# Designing a minibinder for a biotin carboxyl carrier protein

The target was the biotin carboxyl carrier protein of a bacterial glutaconyl-CoA decarboxylase.

Target sequence: MWEGERLIEAQLKRGGKTQVADQSKGTPVVVPMVGKIIAVDVKVGDKVEENSQMALLEAMKMEIPVVAPVSGTIKELNVSVGQTVQADTVLAVIE

Starting binder: SFNPASVSKEELLREIERYFRKLQRIYRAGLARGDAMQFIIDAKKFLKAVKKMEDDEELQEKAREFEAFVRFAERRLEERMRREANQ

Co-folded model of the target and the binder:
Amino acid sequence: MWEGERLIEAQLKRGGKTQVADQSKGTPVVVPMVGKIIAVDVKVGDKVEENSQMALLEAMKMEIPVVAPVSGTIKELNVSVGQTVQADTVLAVIE
Amino acid sequence: SFNPASVSKEELLREIERYFRKLQRIYRAGLARGDAMQFIIDAKKFLKAVKKMEDDEELQEKAREFEAFVRFAERRLEERMRREANQ
Repeated sequence: MWEGERLIEAQLKRGGKTQVADQSKGTPVVVPMVGKIIAVDVKVGDKVEENSQMALLEAMKMEIPVVAPVSGTIKELNVSVGQTVQADTVLAVIE
Repeated sequence: SFNPASVSKEELLREIERYFRKLQRIYRAGLARGDAMQFIIDAKKFLKAVKKMEDDEELQEKAREFEAFVRFAERRLEERMRREANQ
């Protein structure tokens, strides 16, 4: 399957938009959908395990845990309780 | 399989919520469950049917919100599979 070829074509058309996201910040923790952050359970410097809860997002009148996609240490934390976020917002970076 | 044409708006909203909750459980489990990809496929079929139905703003808004979560989960599952294939 030629997924990699498709990505290269998109980068060329958009001037290399993708190259910044993958190389400079470890593993981004991305919110799944628009909502409001109602809890943040981690701080910069904390060690987290894959699938542990990092934050709680209120969306569709439900509480959705935002979980760590990998184990590691929190390098950045970019949200606060009460903040409205969009899909694909980078909540944190794990190294 | 679900047939949205045979149900009320309220039942469609409840069905979106049921799908949402199941996806939430699969996501919380790290998308490692063997049924994760099939559930994503089923959810996309359900959403496609809902989006073709009524021009009800509340229903379509909830469908779009759930679709965003489905697309997120699909991307994360694809990333996991790619990572595992590179080991």

All structures and binding effects described here are computed predictions, and none has been tested in the lab.

## Helix 1 and its neighbors

The first variant, Q24V+K44Y, scored far above the starting binder and became the incumbent. On binder helix 1, Q24 had hydrogen-bonded to the backbone of the target's E63. Valine instead rested against the target's I64, which also gained a contact with the binder's F69. Position 44, on helix 2, had no lasting target contact before or after. A small nonpolar residue beside I64 seems the likelier source of the gain, though the replacements were not tried separately.

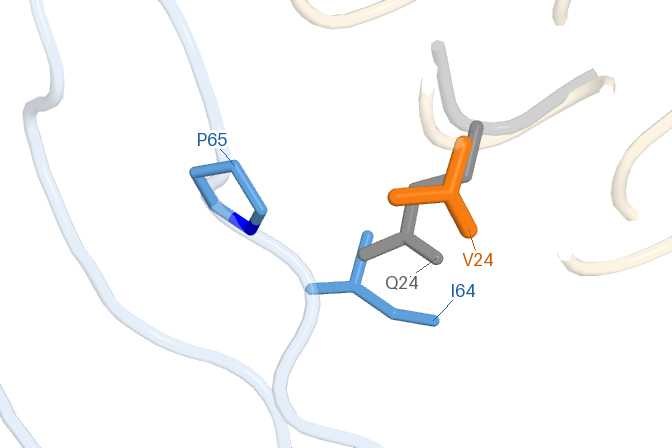
Q24V near the target's I64 and P65, with the old binder overlaid on the new pose, the old side chain gray, the new one orange and target residues blue. The close-ups each come from a single predicted structure, whose polar contacts are dashed; some don't hold up in repeat predictions, and the text doesn't count them.

K45N+L77V+E78D was predicted to be harmless but no improvement, so the incumbent stayed. Neither position 45 on helix 2 nor positions 77 and 78 on helix 3 engaged the target steadily, with the old side chains or the shorter new ones.

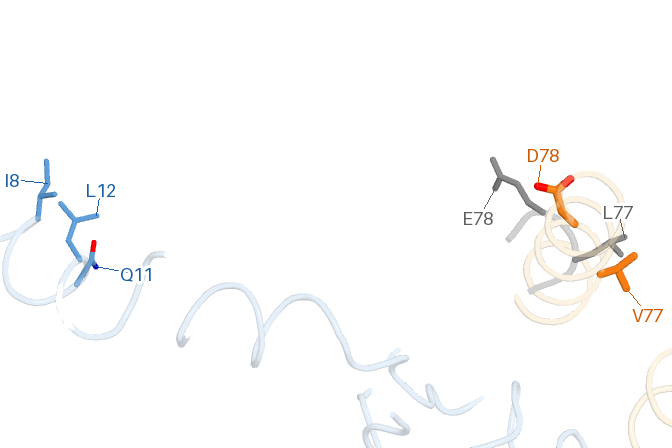
E78D and L77V, shown with the target's I8, Q11 and L12.

I40L+Y44E+K48E also ranked level with the incumbent and was set aside. These helix 2 positions remained clear of the interface. Losing the new tyrosine at no apparent cost further suggested that V24 had driven the earlier gain.

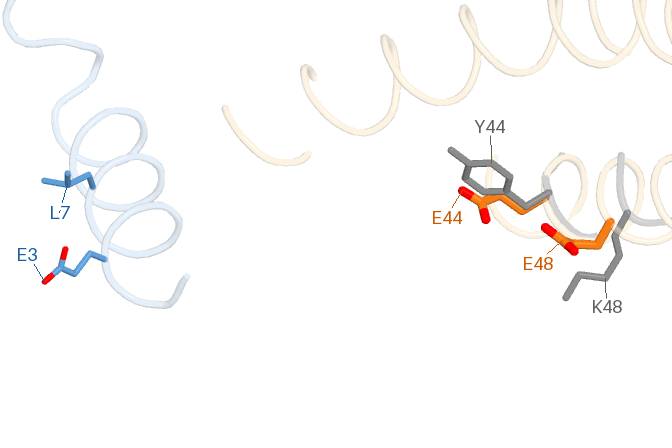
Y44E and K48E, shown with the target's E3 and L7.

## Facing the target's methionines

F20A+Y27N+F72R was far less likely to bind, by the model, which found no dependable placement for it. On binder helix 1, F20 had covered the target's M33, M60, M62 and I64, while Y27 lay against I64 and V67 and hydrogen-bonded to the V67 backbone. On helix 3, F72 had covered the target's V30, V31 and P32. Small or polar residues probably could not replace so much aromatic surface, but the blame could not be divided among them.

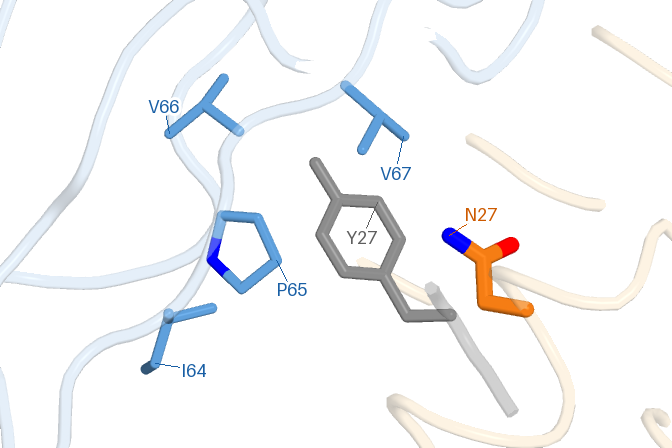
Y27N overlaid on the earlier design's pose, beside the target's I64, P65, V66 and V67.

F20M+R28Y scored far below the incumbent. Methionine reached the same target residues as F20, and tyrosine kept R28's contact with the target's P65 while adding V67. The binder's R80 gained a salt bridge to the target's E50, and its Y27 lost touch with I64. These changes did not explain so large a drop. A floppier side chain at 20 or a bulky ring at 28 could have been responsible.

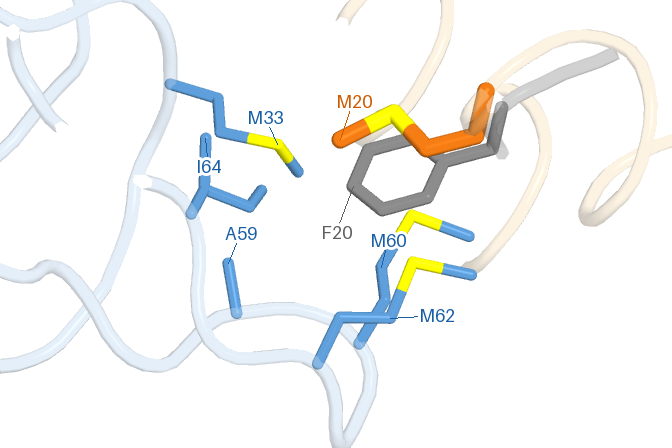
F20M among the target's M33, A59, M60, M62 and I64.

F20L alone was predicted to bind better and became the new incumbent. Leucine kept the contacts with the target's M33, M60, M62 and I64, so this patch did not need an aromatic ring. A compact, branched side chain may simply have fitted better among the methionines. The binder's E17 also formed a salt bridge with the target's K61. Y27 again lost its I64 contact, making that loss an unlikely explanation for the previous variant's drop.

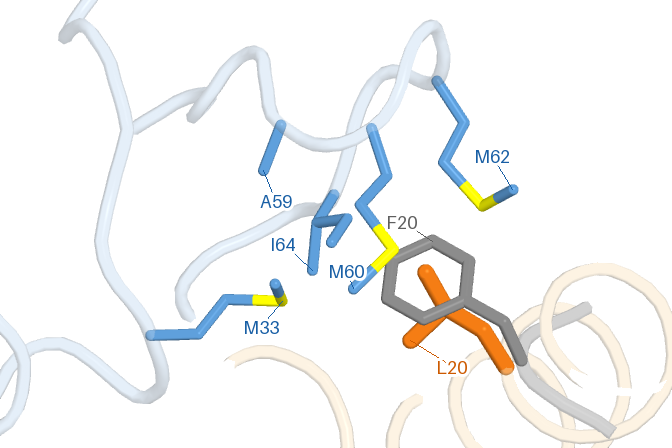
F20L among the target's M33, A59, M60, M62 and I64.

## Helix 3 and the target's P32 loop

F69N ranked far worse than the incumbent, and the model could not settle on a bound arrangement. From binder helix 3, F69 had touched the target's P32, M33 and I64. Asparagine is smaller and polar, and presumably could not cover that greasy surface.

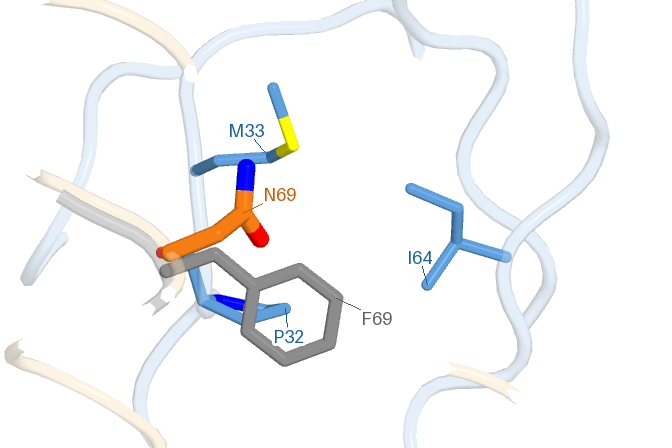
F69N overlaid on the earlier design's pose, with the target's P32, M33 and I64.

F69D was likewise predicted to be very harmful, again with no reliable complex. Aspartate would have put a negative charge where the ring had met nonpolar target side chains, which offer nothing to compensate for stripping away its water.

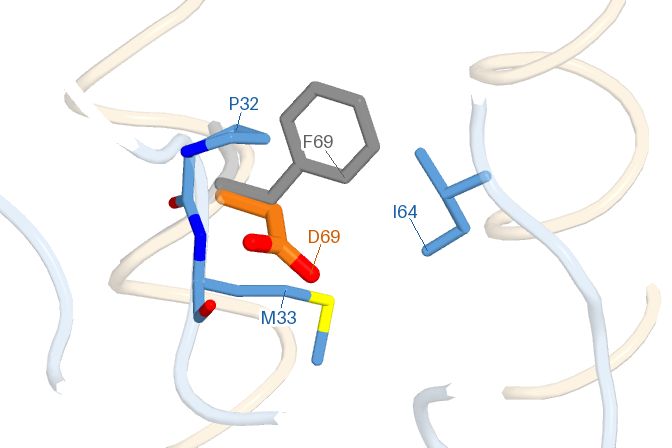
F69D overlaid on the earlier design's pose, with the target's P32, M33 and I64.

Next door, A68K scored far below the incumbent. Both alanine and lysine only grazed the target's P32 and A87, and the binder's E17 lost its salt bridge to K61. The contacts offered little explanation, though a long, charged side chain may be awkward so close to the target.

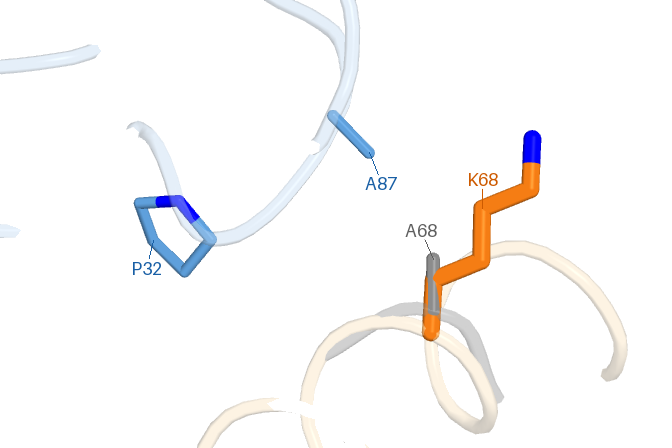
A68K beside the target's P32 and A87.

F72A was predicted to bind much worse. Where phenylalanine had spanned the target's V30, V31 and P32, alanine reached only P32, and the binder shifted. Its Y27 lost the hydrogen bond to the target's V67 backbone, its R76 traded contact with P69 for a hydrogen bond to N51, and the E17 salt bridge disappeared. The ring therefore seemed to hold the wider interface in position, besides covering its own patch.

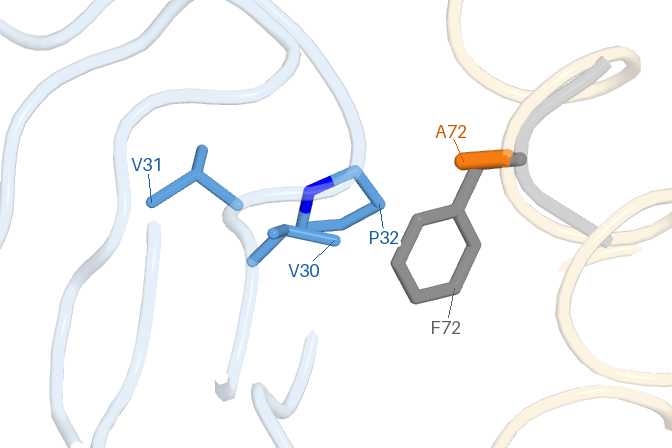
F72A facing the target's V30, V31 and P32.

## The central patch between helices 1 and 3

L20H ranked far below the incumbent. Histidine still met the target's M33, M60 and M62 but no longer I64, and the binder moved. Its Y27 gained a hydrogen bond to the target's P65 backbone, while on helix 3 its K62 lost contact with the target's M60 and its E65 with V34. A polar ring was probably a poor partner for the methionine cluster that leucine had suited.

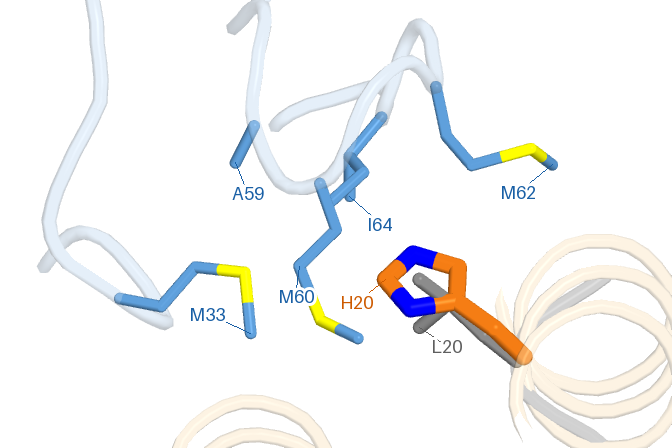
L20H with the target's M33, A59, M60, M62 and I64, the old binder overlaid on the new pose.

By the model, F69W+E79I was much less likely to bind, and no credible docking emerged. The binder's E79 had made no steady target contact, so suspicion fell on tryptophan, although it was not tested alone. Together with the asparagine and aspartate variants, this suggested that the site by the target's P32, M33 and I64 needs a nonpolar side chain of about phenylalanine's size.

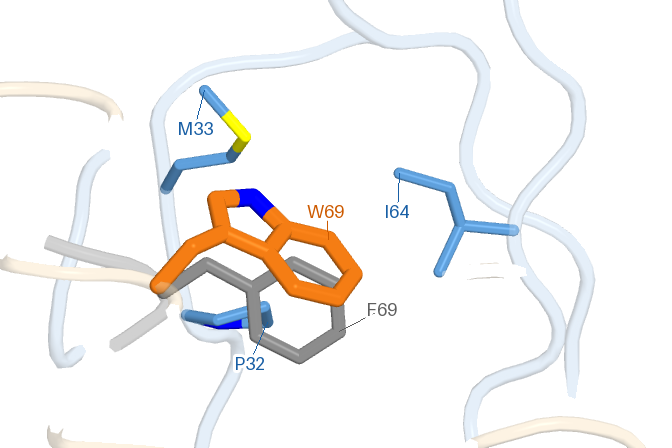
F69W beside the target's P32, M33 and I64.

E17Q+V24F+E65D scored far lower than the incumbent. The binder's Q17 gave up the salt bridge to the target's K61, instead hydrogen-bonding to the M60 backbone and touching M62. F24 extended from the target's I64 to M62 and P65, and D65 added M33 to its contact with V34. Touching more of the target was evidently not enough. Phenylalanine may have crowded the space that valine had filled, but this variant could not establish that.

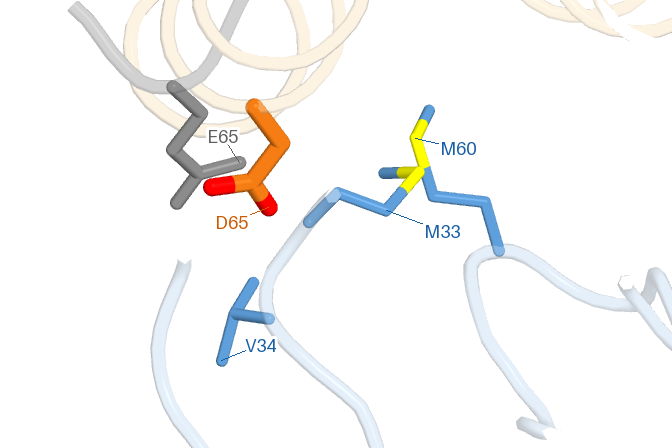
E65D near the target's M33, V34 and M60.

## The rim of the interface

I41M+K62Q made no real difference to the prediction and was not kept. Binder position 41 stayed away from the target, and glutamine at 62 leaned on the target's M60 as lysine had, so the charge there seemed unnecessary. The salt bridge from the binder's E17 to K61 vanished without an evident penalty.

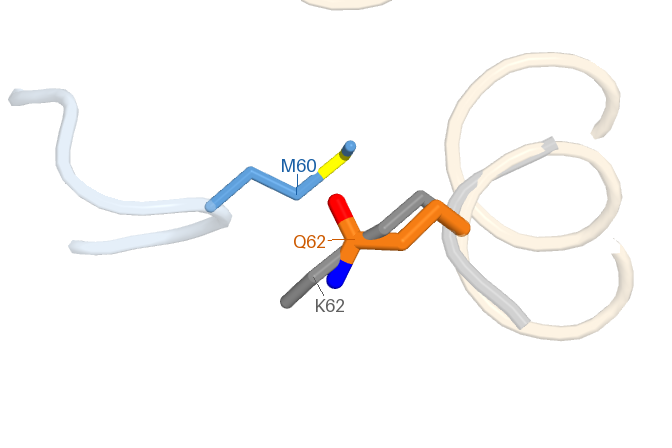
K62Q next to the target's M60.

With R71I, the ranking again held steady and the incumbent remained. Although this position adjoins the binder's F72 on helix 3, neither arginine nor isoleucine made a lasting target contact, so the added nonpolar surface apparently had nothing to cover.

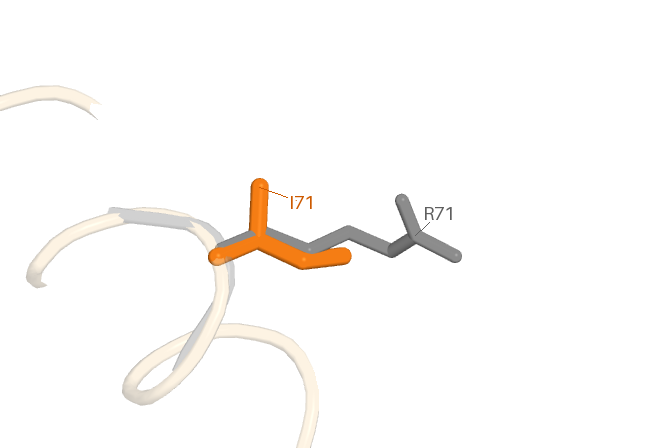
R71I, with the old binder overlaid on the new pose and no target residue near enough to draw.

E65D+E78D scored about the same as the incumbent and was dropped. The binder's D65 kept the contact with the target's V34 and added M60, position 78 stayed out of reach, and the E17 salt bridge was lost again. Since aspartate at 65 was tolerated here, the earlier drop with E17Q+V24F+E65D more likely came from the helix 1 replacements, particularly the bulky F24.

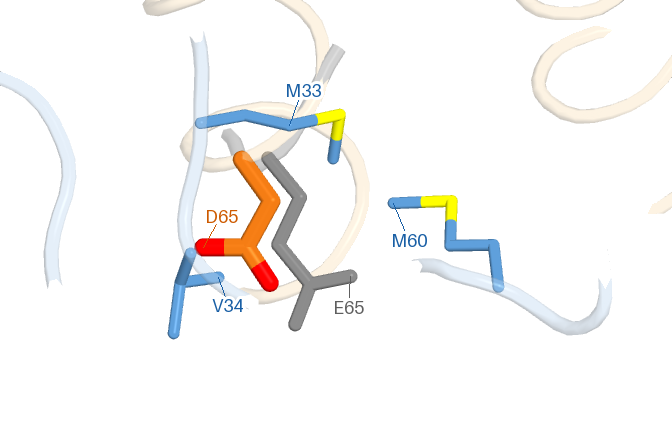
E65D with the target's M33, V34 and M60.

I16F was predicted to be harmful, though less severely than the replacements at 69 or 72. On binder helix 1, isoleucine had sat against the target's M60, whereas the larger phenylalanine only brushed it. The E17 salt bridge also went, but neutral variants had lost that too, so a poorer fit of the flat ring seemed the better explanation.

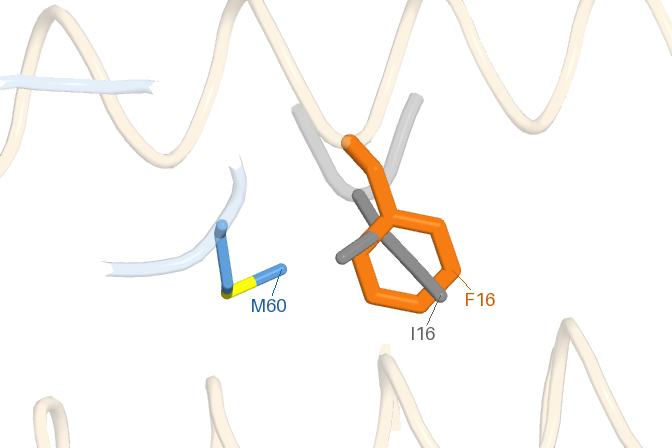
I16F beside the target's M60.

R28L+D55G+E78L ranked better and replaced the incumbent. Leucine at binder position 28 kept arginine's contact with the target's P65, offering an uncharged partner for the nonpolar proline ring. The neighboring Y27 gained a hydrogen bond to the P65 backbone, while the E17 salt bridge was lost. Neither G55, in a binder loop, nor L78 steadily touched the target. R28L was the only replacement at the interface, but the others could have helped through the binder's own fold, so the credit remained shared.

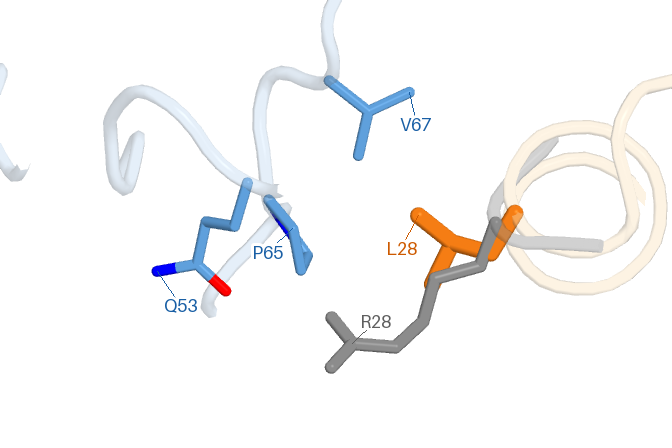
R28L with the target's Q53, P65 and V67.

## What the target wants from a binder

That variant was the best overall. It carried F20L+Q24V+R28L+K44Y+D55G+E78L and was predicted to bind far better than the starting design, with a well-defined modeled interface.

Final binder: SFNPASVSKEELLREIERYLRKLVRIYLAGLARGDAMQFIIDAYKFLKAVKKMEGDEELQEKAREFEAFVRFAERRLLERMRREANQ

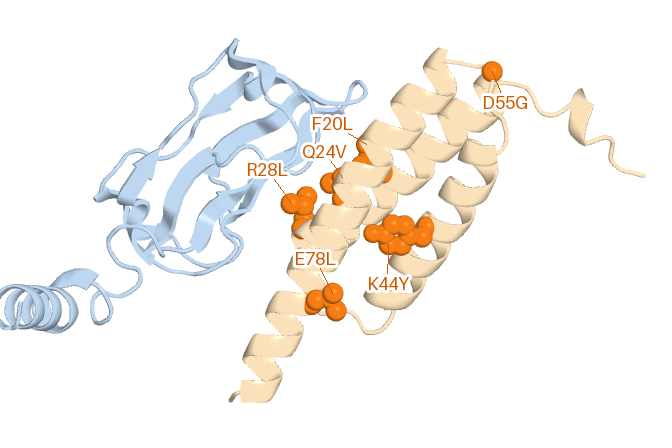
The whole final complex, with the target pale blue, the binder pale orange and the side chains that differ from the start shown as orange spheres.

The predictions favored compact, branched, nonpolar side chains along binder helix 1: I16 against the target's M60, L20 among M33, M60 and M62, V24 against I64, and L28 against P65. The evidence was most direct at 16 and 20, since 24 and 28 changed only alongside other positions. The binder's Y27 added hydrogen bonds to the target's strand backbone at P65 and V67.

On helix 3, the model favored phenylalanine at both 69 and 72, the former over the target's P32 and M33 and the latter over V30 and P32, with alanine rather than lysine at 68. Binder arginines supplied polar contacts around this core, R75 to the target's D88, R76 to the V67 backbone and R83 to E50, though their value was never tested. The salt bridge to the target's K61 appeared dispensable, and the tested positions away from the interface were mostly forgiving.

The predictions argued against polar or charged residues at binder positions 20 and 69, shrinking 72 to alanine, and placing a ring at 16. Larger aromatics at 24, 28 and 69 were also suspect, although each was tried only in combination. Overall, the model favored a close nonpolar fit to this target over extra bulk or extra contacts.